Nanobody design against a Candidatus Babeliales RNA-binding protein

Target, an RNA-binding protein from Candidatus Babeliales (possibly one domain of it): MKIYVGNLTADTMESALIRKFERFGQVVSVKIIKSGGKSQGYAIVDMPNDIEAQAAITGLDRLEFNGCWWSVKQARF

Starting nanobody, numbered sequentially along the chain: QVQLQESGGGLVQTGGSLRLSCKASGRMSGARLVAWSRQAPGKQREFVASIFWSDGDTYYSGSVKGRFTVSRDNAKETVYLQMNDLKPEDSAVYYCAAIFWVRTRTGSYSSEYWGRGTQVTVSS

Predicted structure:
């Protein structure tokens, strides 16, 4: 399952996303989306197991990180 | 291998309560998490709640948060779903699933086991 993580602060690192999501299960990729080298304020996380991914979405949605509340939902493509 | 069996489903009036059980035939030691999901006729299966086996942390979908409580009994190899303030929208077949880490010589992967489901019907 691909997971959208929005409302990231500019100082949010991929390593922080990995640490938070790996608690819930296997993470095969994390990509902070950038344009011209600048963060667009969101990331895509790939978790292959759908049950683990759904647990992560419910557990991390509205997580306060660096003074902002993350928006976590299944990515739509 | 583990086999899961749900029980405790039935018919209840709006505002009522039910307690579901998910009993494992094998050891739940080594489970990463146990989750409850539900499926109503004509709808996709949806996540309800989960409990992490090692630390007991719980997570709930927005539709059930504050009304449902997941818990475990390690000695009985059982996970419970206490459902309070039931609504007609909660009517579905409820499934439990257990997720395990499986270590091999080349790595690790998640293995999942599903129960057969138990029917919950909430009358208006």
């Amino acid at each position: 399952m691909k997971i959208y993580v929005g409302n990231l602060t500019a100082d949010t690192m991929e390593s922080a996303l990995i640490r938070k999501f790996e608690r819930f299960g296997q993470v095969v990729s994390v990509k902070i989306i950038k344009s011209g080298g600048k963060s667009q304020g969101y990331a895509i996380v790939d978790m292959p197991n759908d049950i683990e991914a759904q647990a992560a979405i419910t557990g991390l949605d509205r997580l306060e990180f660096n003074g902002c509340w993350w928006s976590v939902k299944q990515a739509r493509f | 291998q583990v086999q899961l069996q749900e029980s405790g489903g039935g018919l209840v009036q709006t505002g009522g309560s039910l307690r579901l059980s998910c009993k494992a035939s094998g050891r739940m030691s080594g489970a990463r998490l146990v989750a409850w999901s539900r499926q109503a006729p004509g709808k996709q299966r949806e996540f309800v709640a989960s409990i992490f086996w090692s630390d007991g942390d719980t997570y709930y979908s927005g539709s059930v948060k504050g009304r449902f409580t997941v818990s475990r009994d390690n000695a009985k190899e059982t996970v419970y779903l206490q459902m309070n303030d039931l609504k007609p929208e909660d009517s579905a077949v409820y499934y439990c699933a257990a997720i395990f880490w499986v270590r091999t010589r080349t790595g690790s992967y998640s293995s999942e086991y599903w129960g057969r489901g138990t029917q919950v019907t909430v009358s208006s």

All structures and binding effects here are model predictions, not experimental findings.

In step 1, carrying I99→K and W101→H in CDR3, the binder was predicted to attach far less firmly. I99 had packed against target I51 and E52, while W101 only grazed G25 and Q26. The variant could not be placed reliably, perhaps because lysine put a charge beside hydrophobic I51. The starting design remained the parent.

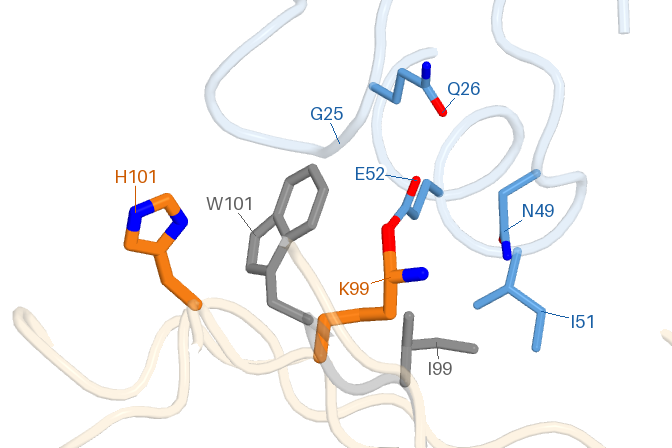
I99→K and W101→H near target G25, Q26, I51 and E52, with old side chains gray, new ones orange and target residues blue. In every panel, a dashed line is a polar contact in that particular model; a bond that most other predictions lack is treated as absent in the text.

With R32→M in CDR1 and D55→G in CDR2 (step 2), the predicted grip loosened sharply. R32 had formed a salt bridge with target E52, packed on G25 and hydrogen-bonded to the R23 backbone; D55 had paired with target R23. Neither replacement could form a salt bridge, which may explain why no clear binding mode emerged. Both were dropped.

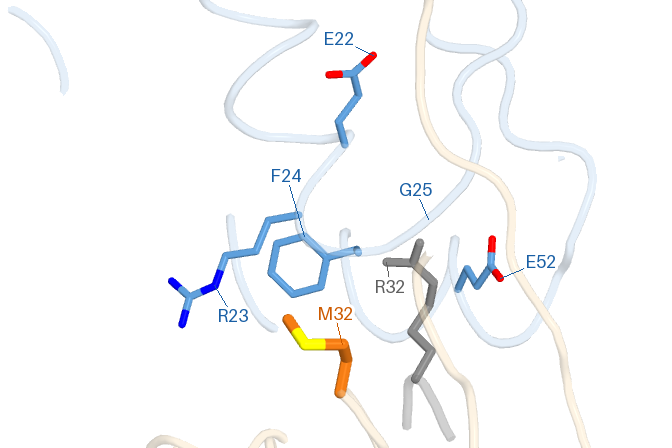
R32→M near target R23, G25 and E52.

Step 3, L33→I (CDR1), Y59→H (CDR2) and S110→T (CDR3), destabilized the modelled complex and was discarded. I33 gained packing on target E52, and H59 still lay against target F24 and G59. T110, however, lost serine's hydrogen bond to E52, a plausible cost of adding a methyl group there.

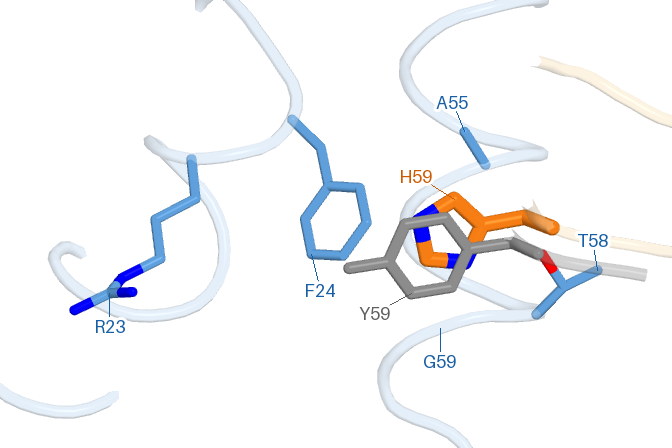
Y59→H near target F24, T58 and G59.

In step 4, R32→N with T106→S in CDR3 seemed inconsequential for predicted binding, and the parent stayed. N32 gave up the salt bridge but hydrogen-bonded to target E52 and the F24 backbone, while binder L33 gained packing on E52. These contacts may have compensated for the charge. Position 106 made no steady contact either way.

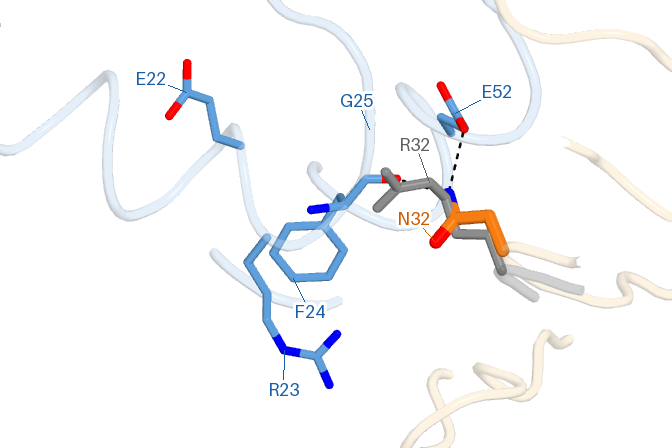
R32→N near target F24, G25 and E52.

Carrying L33→P and E112→L in CDR3 (step 5), the binder was expected to hold much less firmly. L33 had only brushed target F24, I51 and E52, and E112 only N49 and I51, so lost contacts hardly explained the variant's uncertain placement. Proline may have distorted CDR1 next to R32. Neither swap was kept.

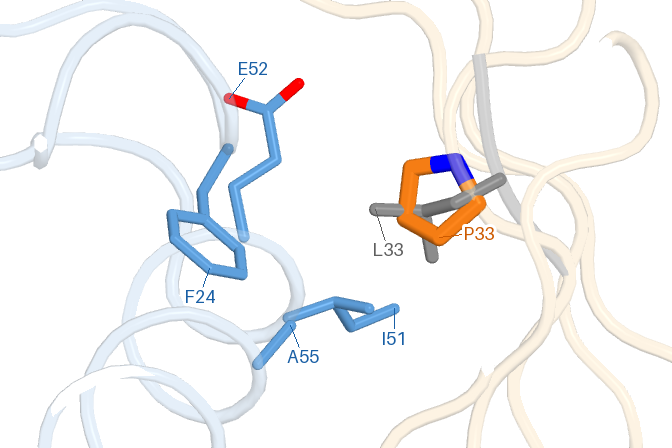
L33→P, laid onto the parent's pose, near target F24, I51 and E52.

The computed grip of the L33→I, D55→W variant (step 6) loosened, and it was set aside. I33 again packed on target E52, but W55 merely skimmed target R23, where aspartate had made a salt bridge. Either that loss or the branched isoleucine, shared with step 3, could have been responsible.

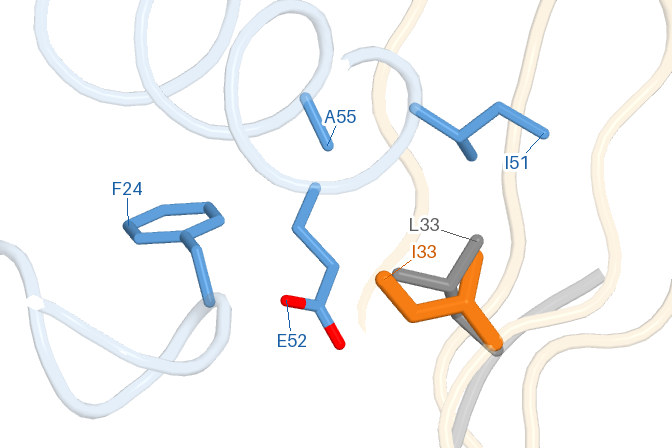
L33→I near target F24, I51 and E52.

Step 7, R32→Y with D55→E, strongly destabilized the predicted complex and was rejected. No dependable pose was found. Glutamate retained the charge that had paired with target R23, so suspicion fell more on tyrosine, a bulky neutral ring replacing the partner of target E52.

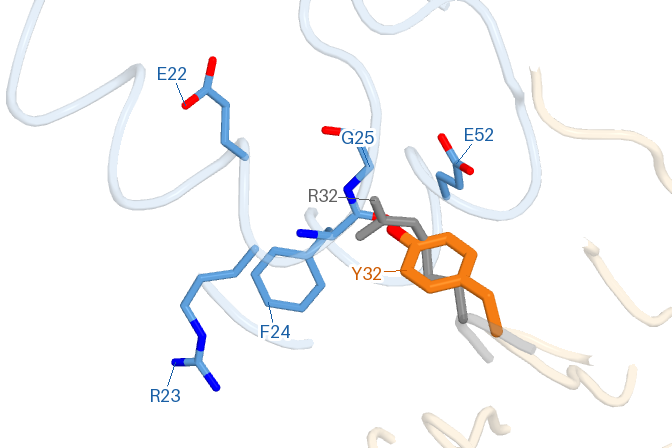
R32→Y near target R23, G25 and E52.

In step 8, D57→L (CDR2), Y59→N and E112→R appeared highly unfavorable to modelled binding, leaving the parent in place. The swaps removed D57's salt bridge to target R23 and the ring covering target F24 and G59. With the variant's position unresolved, their effects could not be separated.

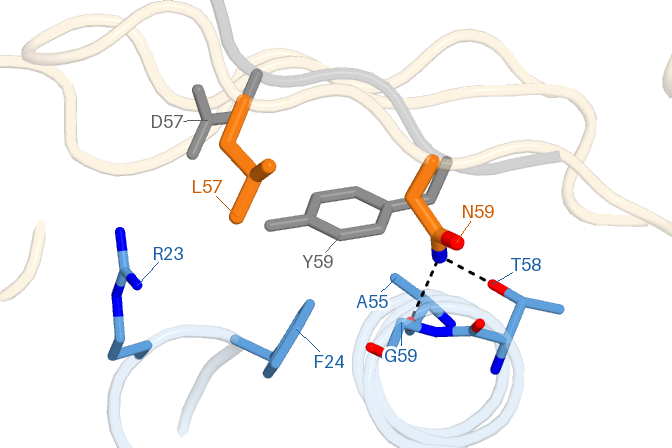
Y59→N and D57→L near target R23, F24 and G59.

Carrying F52→I, D55→E and D57→W in CDR2 (step 9), the binder was predicted to attach less firmly, and none was retained. F52 had packed on target F24 and A55, and both aspartates had paired with R23. The new pose was uncertain; isoleucine may have covered that nonpolar patch less well.

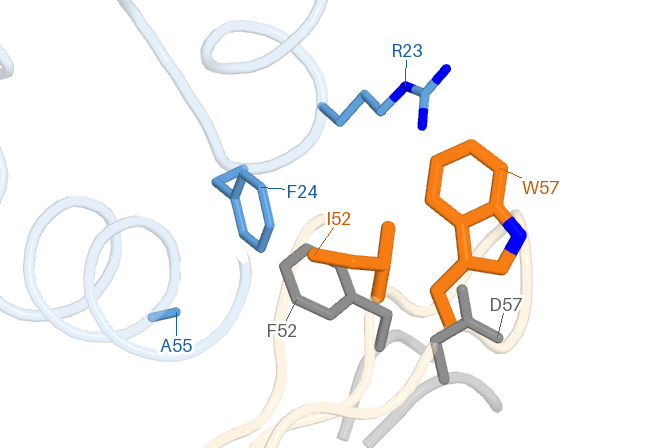
F52→I and D57→W near target R23, F24 and A55.

With I99→V and W101→R (step 10), the predicted grip tightened greatly, and this variant became the parent. V99 still packed on target I51 and E52, while R101 made no steady contact. The smaller hydrophobic side chain, or removal of the bulky tryptophan, may have let the binder seat better. In this parent, binder D57 no longer engaged R23, and E112 hydrogen-bonded to target N49.

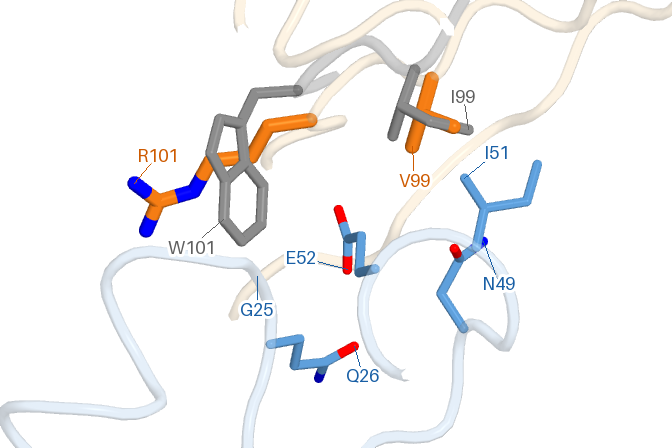
I99→V and W101→R near target G25, Q26, I51 and E52.

Step 11, S50→M (CDR2), Y59→F and A97→G (CDR3), greatly destabilized the computed complex and was dropped. M50 packed on target A55, which serine had scarcely reached, while binder F52 traded A55 for R23, suggesting that methionine crowded it out. F59 lost target T58, and G97 lost alanine's light touch on I51.

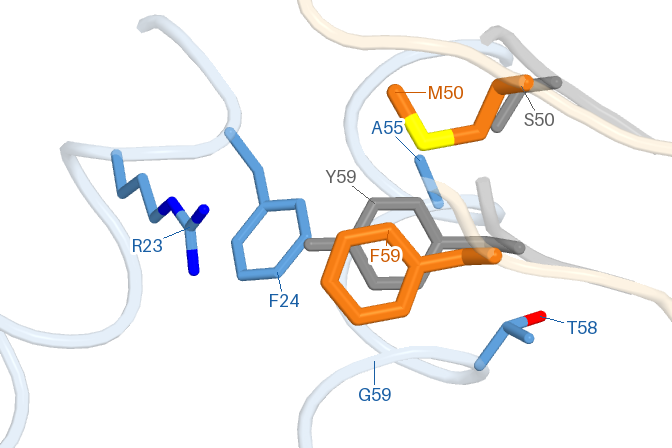
Y59→F and S50→M near target F24, A55 and T58.

In step 12, G56→D (CDR2), D57→G and T106→S seemed to make little difference to predicted binding, so the parent stood. None of these positions held a steady contact before or after. Elsewhere, binder F47 gained packing on target A55 and Y59 lost T58, possibly an even trade.

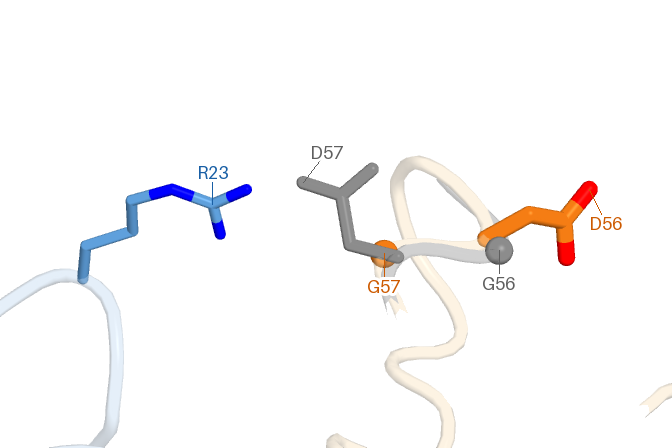
D57→G and G56→D near target R23.

Carrying Y59→F and A97→P (step 13), the binder was expected to attach about as firmly, and the parent was unchanged. F59 kept tyrosine's packing on target F24, T58 and G59, P97 packed on I51, and binder F47 gained A55. The tyrosine hydroxyl thus looked dispensable, pointing to S50→M or A97→G as the trouble in step 11.

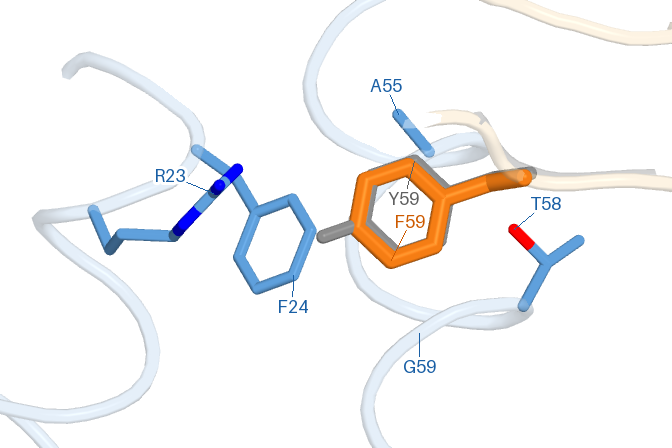
Y59→F near target F24, T58 and G59.

The modelled grip of the W53→I (CDR2), D57→F, E112→T variant (step 14) tightened, making it the new parent. Position 53 had no steady contact before or after, F57 just grazed target R23, and T112 kept the hydrogen bond to N49, which evidently needed no charge. The contacts did not explain the gain.

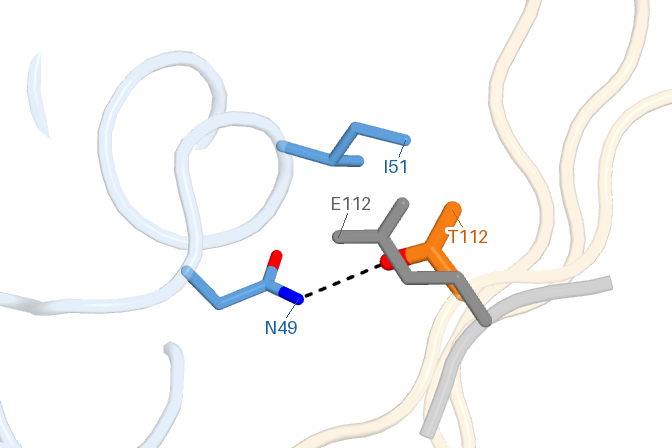
E112→T near target N49 and I51.

Step 15, R32→T, L33→Y and Y109→W (CDR3), severely destabilized the predicted complex and was discarded. Threonine could not replace the salt bridge to target E52, and tyrosine may have been too large where L33 now packed on I51. Y109 had only skirted target Q26. No convincing pose remained to test these explanations.

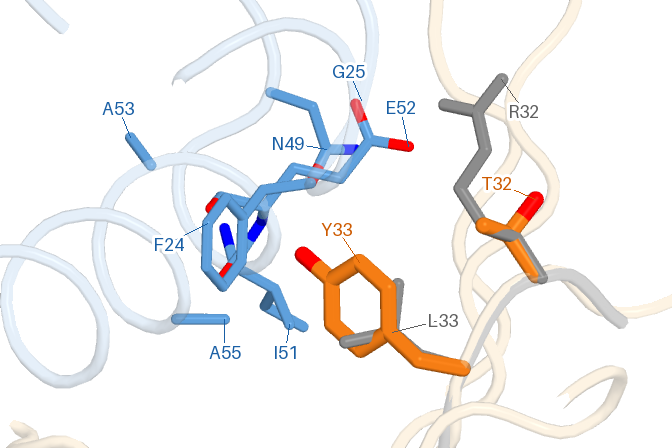
L33→Y and R32→T, laid onto the parent's pose, near target G25, I51 and E52.

In step 16, F52→L with S108→N (CDR3) appeared unfavorable to computed binding and was not adopted. L52 still packed on target F24 but lost A55, and binder L33 came off I51. N108 preserved the backbone hydrogen bond to target Q26, so losing the broad aromatic ring was the likelier cause.

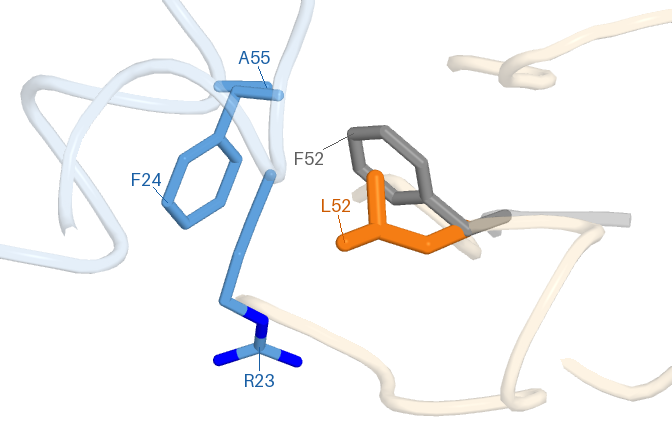
F52→L near target F24 and A55.

Carrying R32→Y and S108→R (step 17), the binder was predicted to hold far less firmly, and the parent stayed. Y32 hydrogen-bonded to and packed on target E52, which binder L33 also reached, but the salt bridge and G25 packing were gone. R108 kept the backbone bond to Q26. As in step 7, tyrosine seemed a poor substitute for arginine.

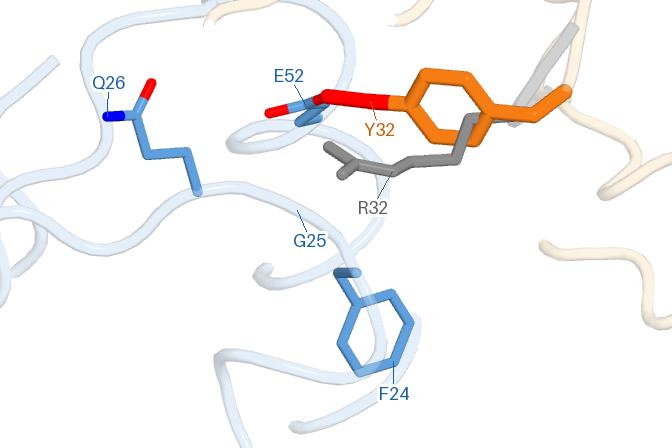
R32→Y near target G25 and E52.

With R32→A, Y59→N and S110→M (step 18), the predicted grip loosened drastically, and the variant was rejected. The swaps removed both the salt bridge and the hydrogen bond to target E52, along with the ring on target F24, T58 and G59. Any of these losses could have left the binder without a well-defined pose.

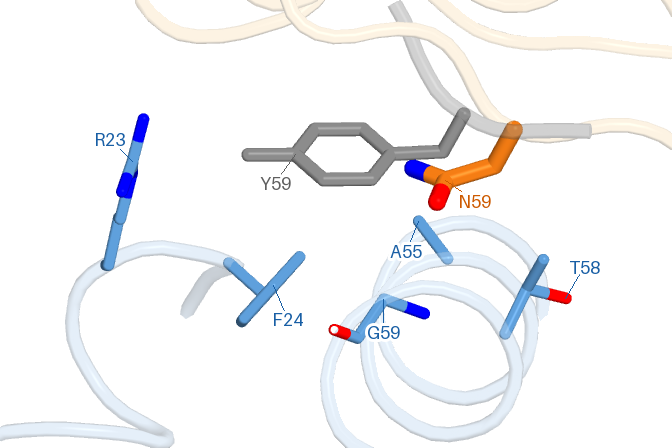
Y59→N near target F24, T58 and G59.

The best design came from step 14 and carried W53→I, D57→F, I99→V, W101→R and E112→T. It was predicted to bind far better than the start, with moderate confidence in its interface.

Final nanobody: QVQLQESGGGLVQTGGSLRLSCKASGRMSGARLVAWSRQAPGKQREFVASIFISDGFTYYSGSVKGRFTVSRDNAKETVYLQMNDLKPEDSAVYYCAAVFRVRTRTGSYSSTYWGRGTQVTVSS

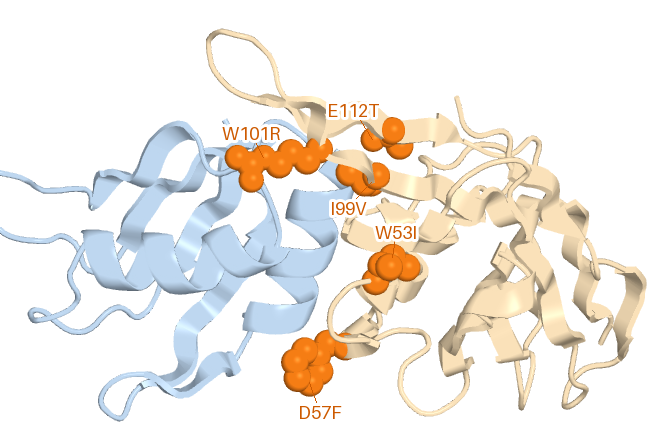
The final complex, with the target pale blue, the binder pale orange and side chains differing from the start as orange spheres.

The predictions favored covering the target's helical face with nonpolar side chains: binder F47 on target Q54, A55 and T58, F52 on F24 and A55, tyrosine or phenylalanine at binder 59 on target F24, T58 and G59, and L33, V99 and framework W114 around target I51. Target E52 was best served by binder R32 and S110, with asparagine the only tolerated alternative seen at 32. Hydrogen bonds from binder T112 to target N49 and from the S108 backbone to Q26 completed the site, while the starting salt bridges to R23 were absent from the final interface.

Since swaps always came in groups, the things to avoid remain inferences. The predictions disfavored variants with nonpolar residues, threonine or tyrosine at binder 32, replacements for L33 or S110, aliphatic residues at 52, histidine or asparagine at 59, a long side chain at 50, or lysine at 99.